Side-chain changes at the interface of a nanobody with a DOMON-like protein

The target was a DOMON-like domain-containing protein from Pseudomonadota. Its site consisted mainly of loops, together with strand residues and a short stretch of helix.

Target sequence: MPALLCHRASPLPPLSACSLSLAWQEDGALQLCYRLIGDISALRLPPLSPAPGFADGLWQHSCCELFVAEGERGYREFNFAPSGNWAAYAFSDYRVRRDWVPDAQPRIRVSHSPSAFELQVDLPAALLPPARPLQLGATAVIETTTPELSYWALQHAGERPDFHRRESFVLSLP

Starting nanobody (VHH) sequence: QVQLVESGGGLVQPGRSLRLSCAASGYGGGFYEMAWYRQAPGKQRELVASILGSRFTFYADSVKGRFTISRDNGKNTVYLQMNSLKPEDTAVYYCNVDFSEYWGQGTQVTVSS

The predicted pose of the binder on its target:
């Protein structure tokens, strides 16, 4: 189970672990589970929306993210919020947006206890590039009640949090 | 395309203050990271300060404690409050968003007696 690491320049919240698990589903969808372990009451987690949908700017608050390489220089970015809101973007190069209208949507489920928070995503096959193996980056922005932001990734590639760096797409998924 | 318009530069004496602003436009979702860079004559452009989200800030060692970066979420505008200015702060100041390769014309800051 890969661990997400808090960027050394950002303040460490009262969490002992941040991790990701992945599984292919029989219909070709990718199931993700982001898991936070620690003092969940210290986190600011947007409440579930009664009508979740696409939203920009989810990274301003607690938000889990997946980056998927597409060809030599392109990639897709997915944002998954505790509210059930999501975003999906395509890029032709490092931070160069390209037009893409997703024709499916992820479904997000959350569960929590005082010591654990889980964000589960069913990511439809239609949203993923067809090539295999996939090269993935996984990240999270975690907001506390104080408030402070911390930036988590499988691998950080610089002195500032920068989730879009291809060097950070270190997870190969056959 | 991202468009960046820097303003607020000028000629000031050492020890004085300036406040720079940069209006950014290009798409409706806002910008994840906003930053200030500077370039002195004959030198490479260097990061001065950045702000991620609404609160996480990073500063170059040479300006830490003197400069403050902030942003206005509603206007897609980033600011740099520069206190206790030194002659070494003389440069053209550029803003940047989301680690972009696009740059504006910048705003000149000259600190001289």
């Amino acid at each position: 189970m890969p661990a997400l690491l808090c960027h050394r320049a950002s303040p460490l919240p009262p969490l002992s672990a941040c991790s990701l698990s992945l599984a292919w589903q029989e219909d070709g969808a990718l199931q993700l589970c982001y898991r936070l372990i620690g003092d969940i009451s210290a986190l600011r987690l947007p409440p579930l929306s009664p009508a979740p949908g696409f939203a920009d700017g989810l990274w301003q608050h607690s938000c889990c993210e997946l980056f998927v390489a597409e060809g030599e220089r392109g990639y897709r970015e997915f944002n998954f919020a505790p509210s059930g809101n999501w975003a999906a973007y395509a890029f032709s190069d490092y931070r160069v947006r390209r037009d893409w209208v997703p024709d499916a949507q992820p479904r997000i489920r959350v569960s929590h206890s005082p010591s654990a928070f889980e964000l589960q995503v069913d990511l439809p096959a239609a949203l993923l590039p067809p090539a295999r193996p996939l090269q993935l980056g996984a990240t999270a922005v975690i907001e506390t009640t104080t408030p402070e932001l911390s930036y988590w990734a499988l691998q950080h590639a610089g002195e500032r949090p920068d989730f879009h760096r291809r060097e950070s797409f270190v997870l190969s998924l056959p | 395309q991202v468009q960046l318009v820097e303003s607020g530069g000028g000629l000031v004496q050492p020890g004085r203050s300036l406040r720079l602003s940069c209006a950014a436009s290009g798409y409706g979702g806002g910008f994840y990271e906003m930053a200030w860079y500077r370039q002195a004559p004959g030198k490479q452009r260097e990061l001065v300060a950045s702000i991620l989200g609404s609160r996480f800030t990073f500063y170059a060692d040479s300006v830490k404690g003197r400069f403050t970066i902030s942003r206005d979420n509603g206007k897609n505008t980033v600011y740099l409050q520069m206190n206790s200015l030194k002659p070494e702060d003389t440069a053209v100041y550029y803003c940047n968003v989301d680690f972009s390769e696009y740059w504006g014309q910048g705003t000149q800051v000259t600190v001289s007696s």

Both chains were numbered sequentially, without an antibody numbering scheme. Every structure and binding outcome described here was computed rather than measured.

In the starting model, the binder surrounded target R160 with a salt bridge from E33, a hydrogen bond from Y37, and packing from L47, S50, F58 and F99. Binder Y32, L52 and F56 lay against target Y151. In each round, a script mutated the best design so far, called the parent.

Round 1 combined F56L and F58Q in the binder's CDR2 loop. F56 had rested on target A9, S10, P11, Y151 and P161, and F58 on target R160. Relative to the parent, the pair was predicted to disfavor complex formation. The variant could not be placed reliably on the target. Lost nonpolar surface may have been responsible, but the two mutations could not be judged separately.

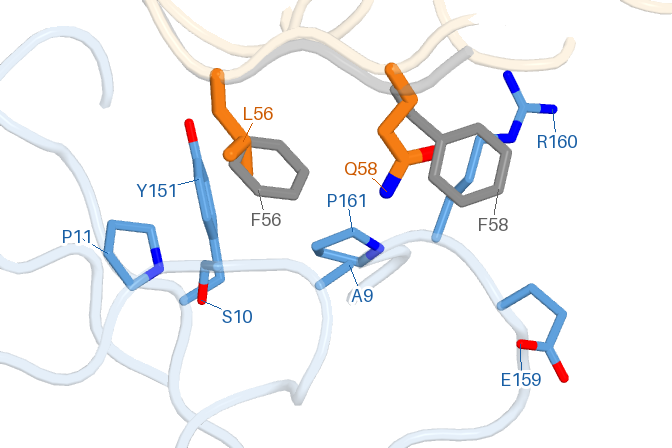
F56L and F58Q near target A9, Y151 and R160, with old side chains in gray, new ones in orange and target residues in blue. These views use one predicted model apiece and draw its polar contacts as dashes; only those that persist from model to model count as bonds in the text.

Round 2 paired G29A in CDR1 with F99Y in CDR3. G29 had grazed target D56, G57 and W59, while F99 had packed against target Y94, R95, R160 and D162. Carrying both, the binder was expected to attach less firmly. No dependable pose emerged, leaving it unclear whether the added methyl or the added hydroxyl was poorly accommodated.

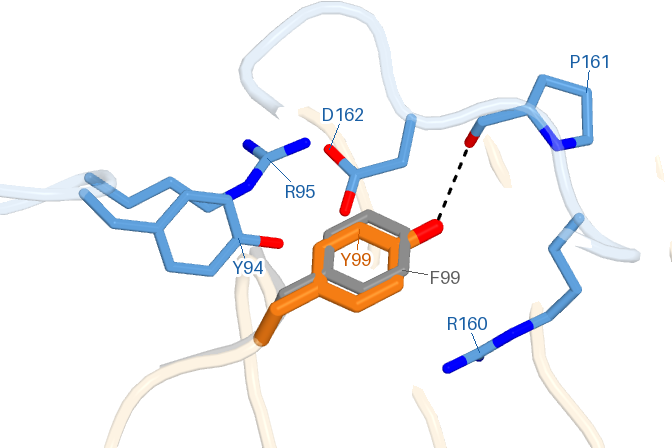
F99Y among target Y94, R95, R160 and D162.

Round 3 applied F99L alone, replacing the same ring between target R95 and R160. The variant behaved in the calculation as a compromised binder, again without a well-defined pose. A flat aromatic face can lie along arginine side chains, and the smaller, branched leucine probably did so less well.

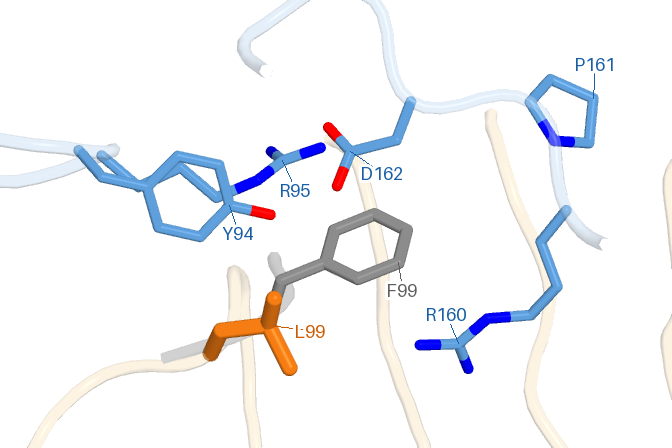
F99L beside target Y94, R95 and R160.

Round 4 introduced S54Y in CDR2, where the serine had only brushed target L149. For predicted binding, the mutation was beneficial, and it was carried forward. Y54 hydrogen-bonded to target E143 and packed against both E143 and L149. Next to it, binder R55 gained a salt bridge to target E148 and a hydrogen bond to the backbone of target P147. Tyrosine apparently spanned a gap that serine could not, offering a ring to the leucine and a hydroxyl to the carboxylate.

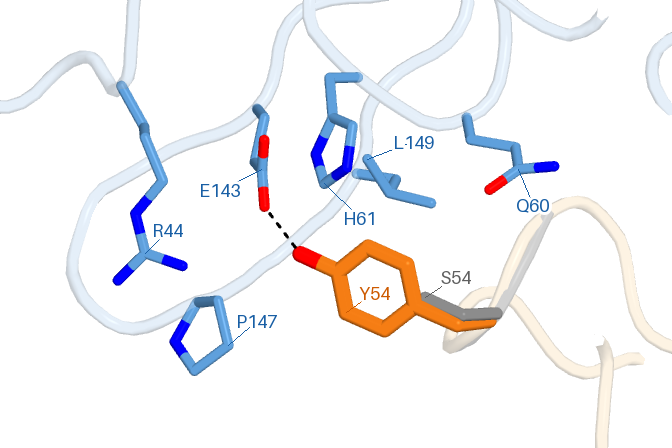
S54Y with target E143, P147 and L149.

Round 5 combined Y32W in CDR1 with R55N in CDR2. Y32 had lain on target W59 and Y151, and R55 had engaged target P147 and E148. With both in place, the binder was predicted to bind far better, and it became the parent. W32 kept the tyrosine's partners, reached target V141, P161 and F163, and hydrogen-bonded to the P161 backbone. N55 retained only a glancing contact with target P147. Binder L52 also lost its backbone hydrogen bond to target Y151, and Y54 its packing on target E143. The indole plausibly filled a hydrophobic pocket well enough to outweigh these losses, although this round did not isolate it.

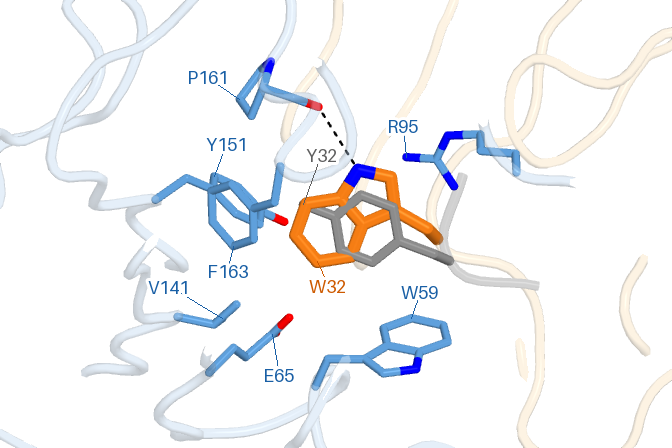
Y32W among target W59, V141, Y151, P161 and F163.

Round 6 made two CDR1 mutations, G29N and W32M. G29 had by then formed a backbone hydrogen bond to target Q60, and W32 occupied the pocket just described. Computed affinity turned out far lower. N29 lay against target D56, while M32 reached only target W59 and Y151, and binder S50 and F58 lost contacts. A flexible methionine probably could not replace the broad indole, though losing the glycine may also have mattered.

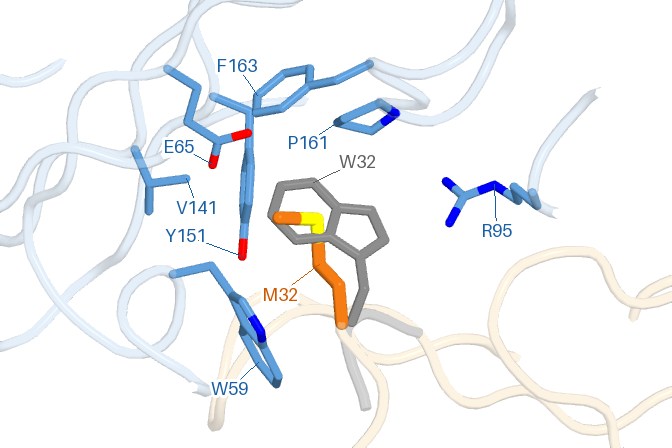
W32M with target W59, V141, Y151 and F163.

Round 7 tested the reversion Y54S, removing a side chain that hydrogen-bonded to target E143 and covered target P147 and L149. Relative to the parent, it seemed in the model to strongly disfavor complex formation. Serine made no persistent contact with the target, supporting the inference that this position needed the reach of a larger residue.

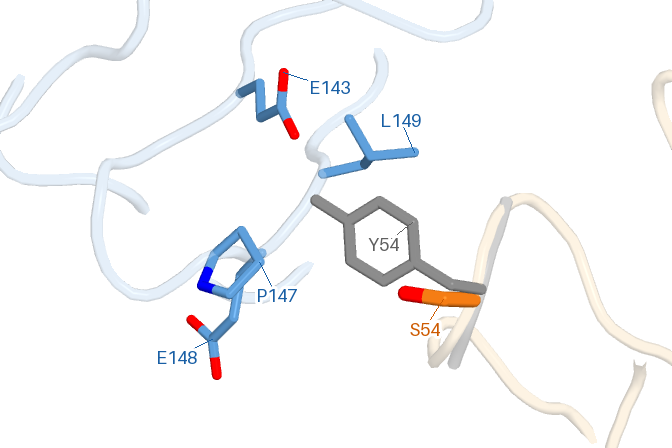
Y54S opposite target E143, P147 and L149.

Round 8 combined W32R with Y54S, changing both the occupant of the pocket and the partner of target E143. The binder carrying them was expected to attach much less firmly. R32 lay on target W59 and formed salt bridges with target E65 and E77, while S54 scarcely reached target L149. Binder D98 gained a salt bridge to target R95, and G29 lost its bond to target Q60. The new charge pairs apparently did not repay the lost packing, but Y54S had been costly alone, so the arginine's share was uncertain.

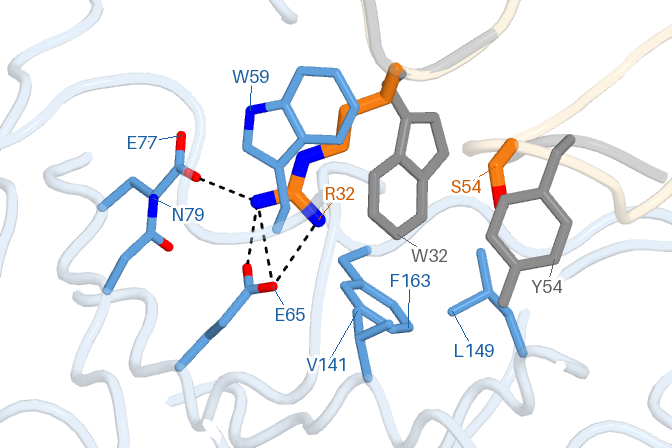
W32R and Y54S with target W59, E65, E77 and L149.

Round 9 introduced D98N in CDR3, where the aspartate made only marginal contact with target R95. The variant was modelled as a poorer binder. N98 was just as marginal, while binder W32 lost its contact with target V141 and its bond to target P161, and G29 lost its bond to target Q60. Binder Y54 and N55 made some new contacts. The negative charge may have complemented the nearby arginine or helped to position the binder.

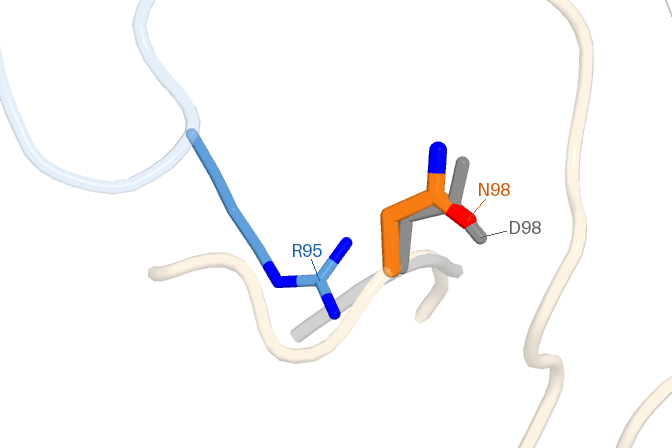
D98N next to target R95.

Round 10 tested F58L, at a CDR2 ring that had touched target A9, E159, R160 and P161. As far as computed binding went, the mutation was beneficial, and it entered the parent. L58 kept only target E159 and R160, but binder N55 now packed against target E148 and hydrogen-bonded to the backbone of target L149. Binder F56 exchanged target P11 for H7, and S50 lost a hydrogen bond to target R160. The smaller hydrophobic residue may have let CDR2 settle more favorably.

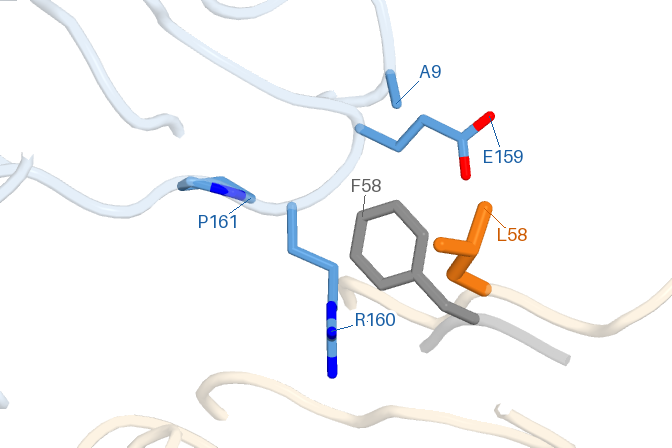
F58L near target A9, E159, R160 and P161.

Round 11 made the reversion W32Y, replacing the indole held among target W59, V141, Y151, P161 and F163. With tyrosine in place, the binder was predicted to bind far worse. Y32 touched only target W59 and Y151 and lacked the bond to the P161 backbone, while binder N55 lost its newly acquired contacts. This single change isolated the value of tryptophan, which likely lay in both its size and its ring NH.

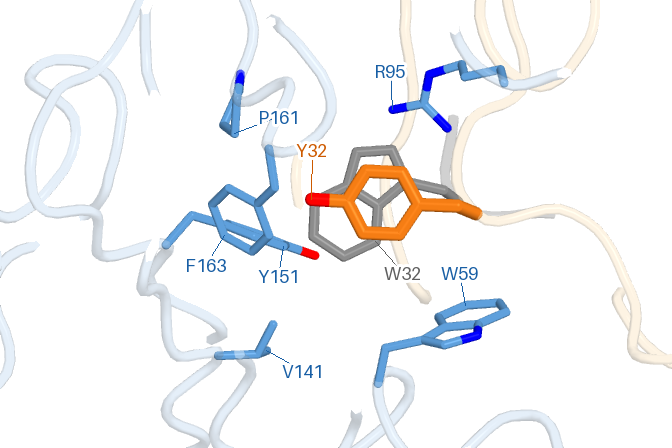
W32Y among target W59, V141, Y151, P161 and F163.

Round 12 applied F56L alone. The phenylalanine had contacted target H7, A9, S10, Y151, R160 and P161. Predicted affinity came out essentially unchanged, and the parent was retained. L56 kept target A9, S10 and Y151, which apparently sufficed. This cast suspicion on F58Q in round 1, although the parent had since changed.

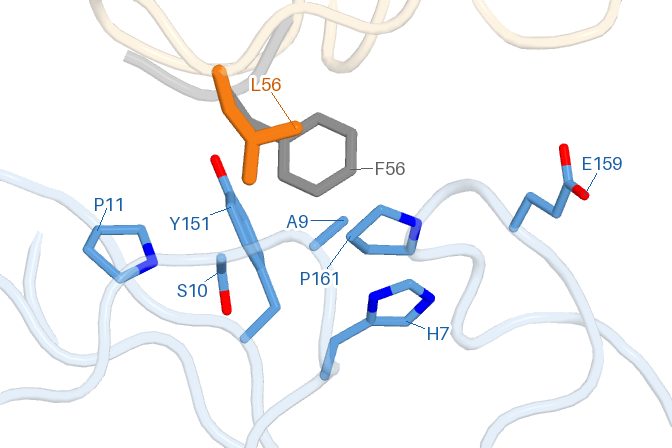
F56L with target H7, A9, S10 and Y151.

Round 13 paired G30R in CDR1 with L52I in CDR2. G30 had skimmed target W59 and Q60, and L52 had rested on target Y151 and P161. Compared with the parent, the pair appeared in the model to favor complex formation, and both were kept. R30 packed against target D56 and W59, I52 added target R160 to the leucine's partners, and binder F56 left target Y151. Either the arginine's reach or the isoleucine's branching could have supplied the gain.

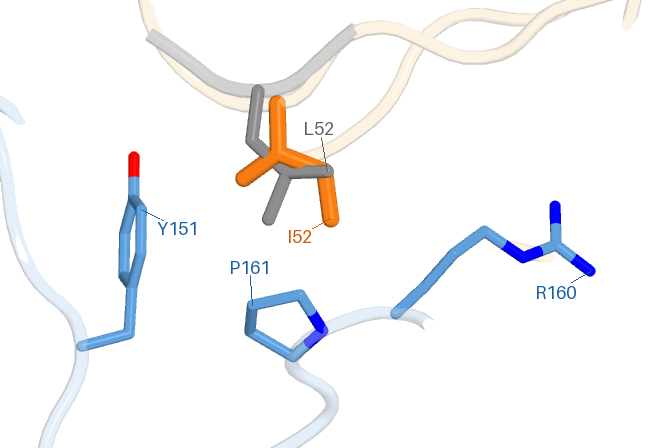
L52I beside target Y151, R160 and P161.

Round 14 tested F99L in this new parent, where the ring lay against target R95, R160 and D162. Carrying leucine, the binder was expected to hold the target much less firmly. L99 packed only against target Y94, and binder Y37 lost its hydrogen bond to target R160, although Y27 gained contact with target R97. Together with round 3, this suggested that the ring helped organize the interface around R160.

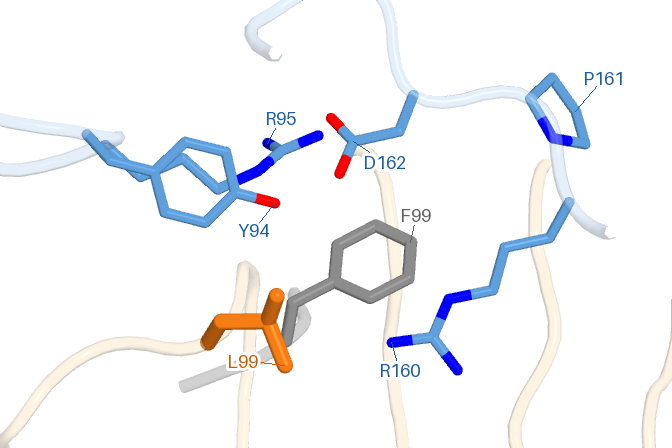
F99L among target Y94, R95, R160 and D162.

Round 15 introduced F56V, where the ring had been touching target H7, A9, S10, R160 and P161. The variant behaved in the prediction as roughly equivalent to the parent and was not adopted. V56 contacted target A9, S10, Y151 and P161, and binder R30 reached target Q60. As with leucine, a smaller hydrophobic side chain seemed adequate here.

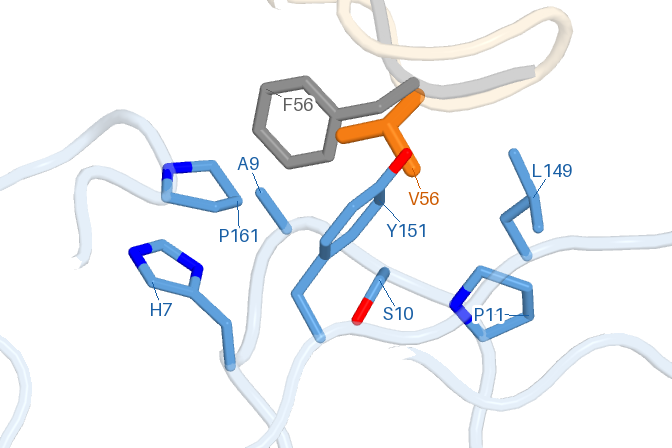
F56V with target A9, S10, Y151 and P161.

Round 16 combined F31L in CDR1 with D98E in CDR3, at residues that lightly touched target W59 and R95, respectively. For modelled binding, the pair was strongly detrimental. Both new side chains made the same faint contacts as before. Binder I52 lost its packing on target R160, while R30 and S50 gained hydrogen bonds to target Q60 and R160. These contacts did not explain so large a decline.

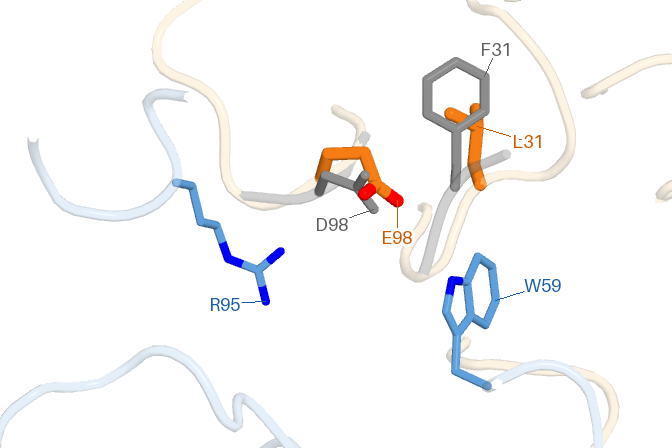
D98E and F31L with target R95 and W59.

Round 17 tested D98Y, again changing the aspartate at the edge of target R95. With this mutation in place, the binder was predicted to bind much worse, and no trustworthy pose was obtained. Since asparagine had also fared poorly, as had glutamate alongside F31L, the position may have required a side chain both short and acidic.

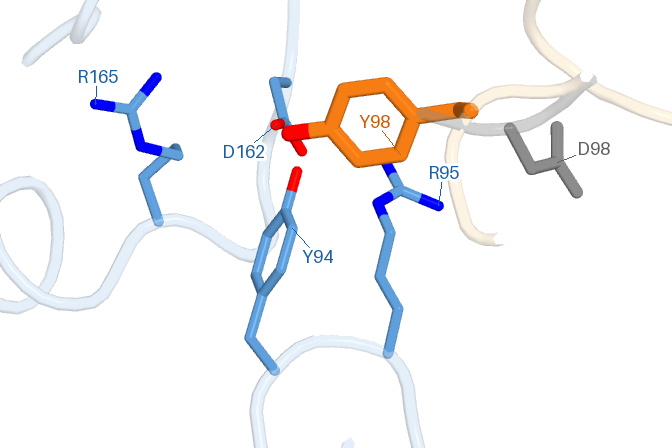
D98Y, laid onto the parent's pose, near target Y94, R95, D162 and R165.

Round 18 paired Y54F with F56W. Y54 had hydrogen-bonded to target E143 and covered target P147, E148 and L149, while F56 lay between the target loops bearing A9 and P161. Computed affinity turned out lower. F54 preserved the packing but lacked the hydrogen bond. W56 gained target Y151 and E159 at the expense of H7 and S10, and binder I52 lost target R160. The missing hydroxyl was a plausible cause, though the bulk of W56 could not be excluded.

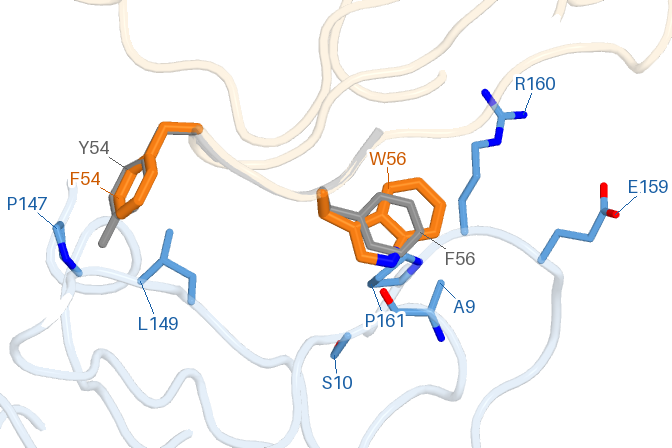
F56W and Y54F with target A9, P147, L149 and R160.

The best design was therefore the one from round 13, which carried G30R, Y32W, L52I, S54Y, R55N and F58L. It was predicted to bind far better than the starting nanobody, and its interface was modelled with confidence.

Final sequence: QVQLVESGGGLVQPGRSLRLSCAASGYGGRFWEMAWYRQAPGKQRELVASIIGYNFTLYADSVKGRFTISRDNGKNTVYLQMNSLKPEDTAVYYCNVDFSEYWGQGTQVTVSS

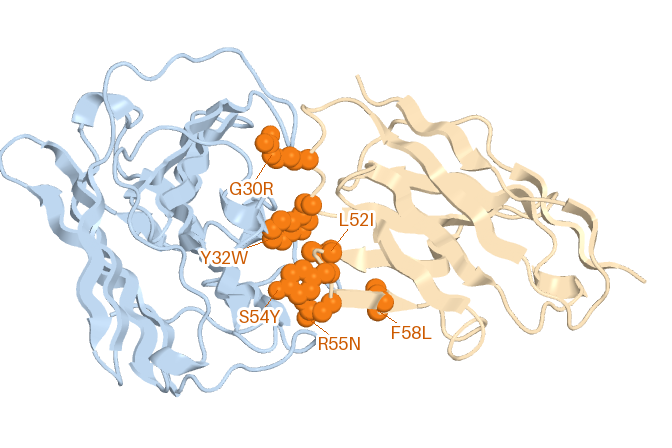
The whole final complex, with the target in pale blue, the binder in pale orange and side chains that differ from the start as orange spheres.

Overall, the predictions favored a binder anchored by aromatic residues at positions 32, 54 and 99. Tryptophan at 32 filled the pocket lined by target W59, V141, Y151, P161 and F163 and bonded to its backbone. Tyrosine at 54 covered target P147 to L149 while bonding to E143. Phenylalanine at 99 lay against target R95 and R160, the latter also held by binder E33, Y37 and L47, which were never varied. Around these anchors, the predictions favored leucine at 58, arginine at 30 together with isoleucine at 52, and aspartate at 98 despite its sparse contact. Position 56 accepted phenylalanine, leucine or valine about equally. The changes to avoid, on the same computed evidence, were shrinking any of the anchors and replacing D98, and new salt bridges did not rescue a design that had given up its rings at 32 and 54.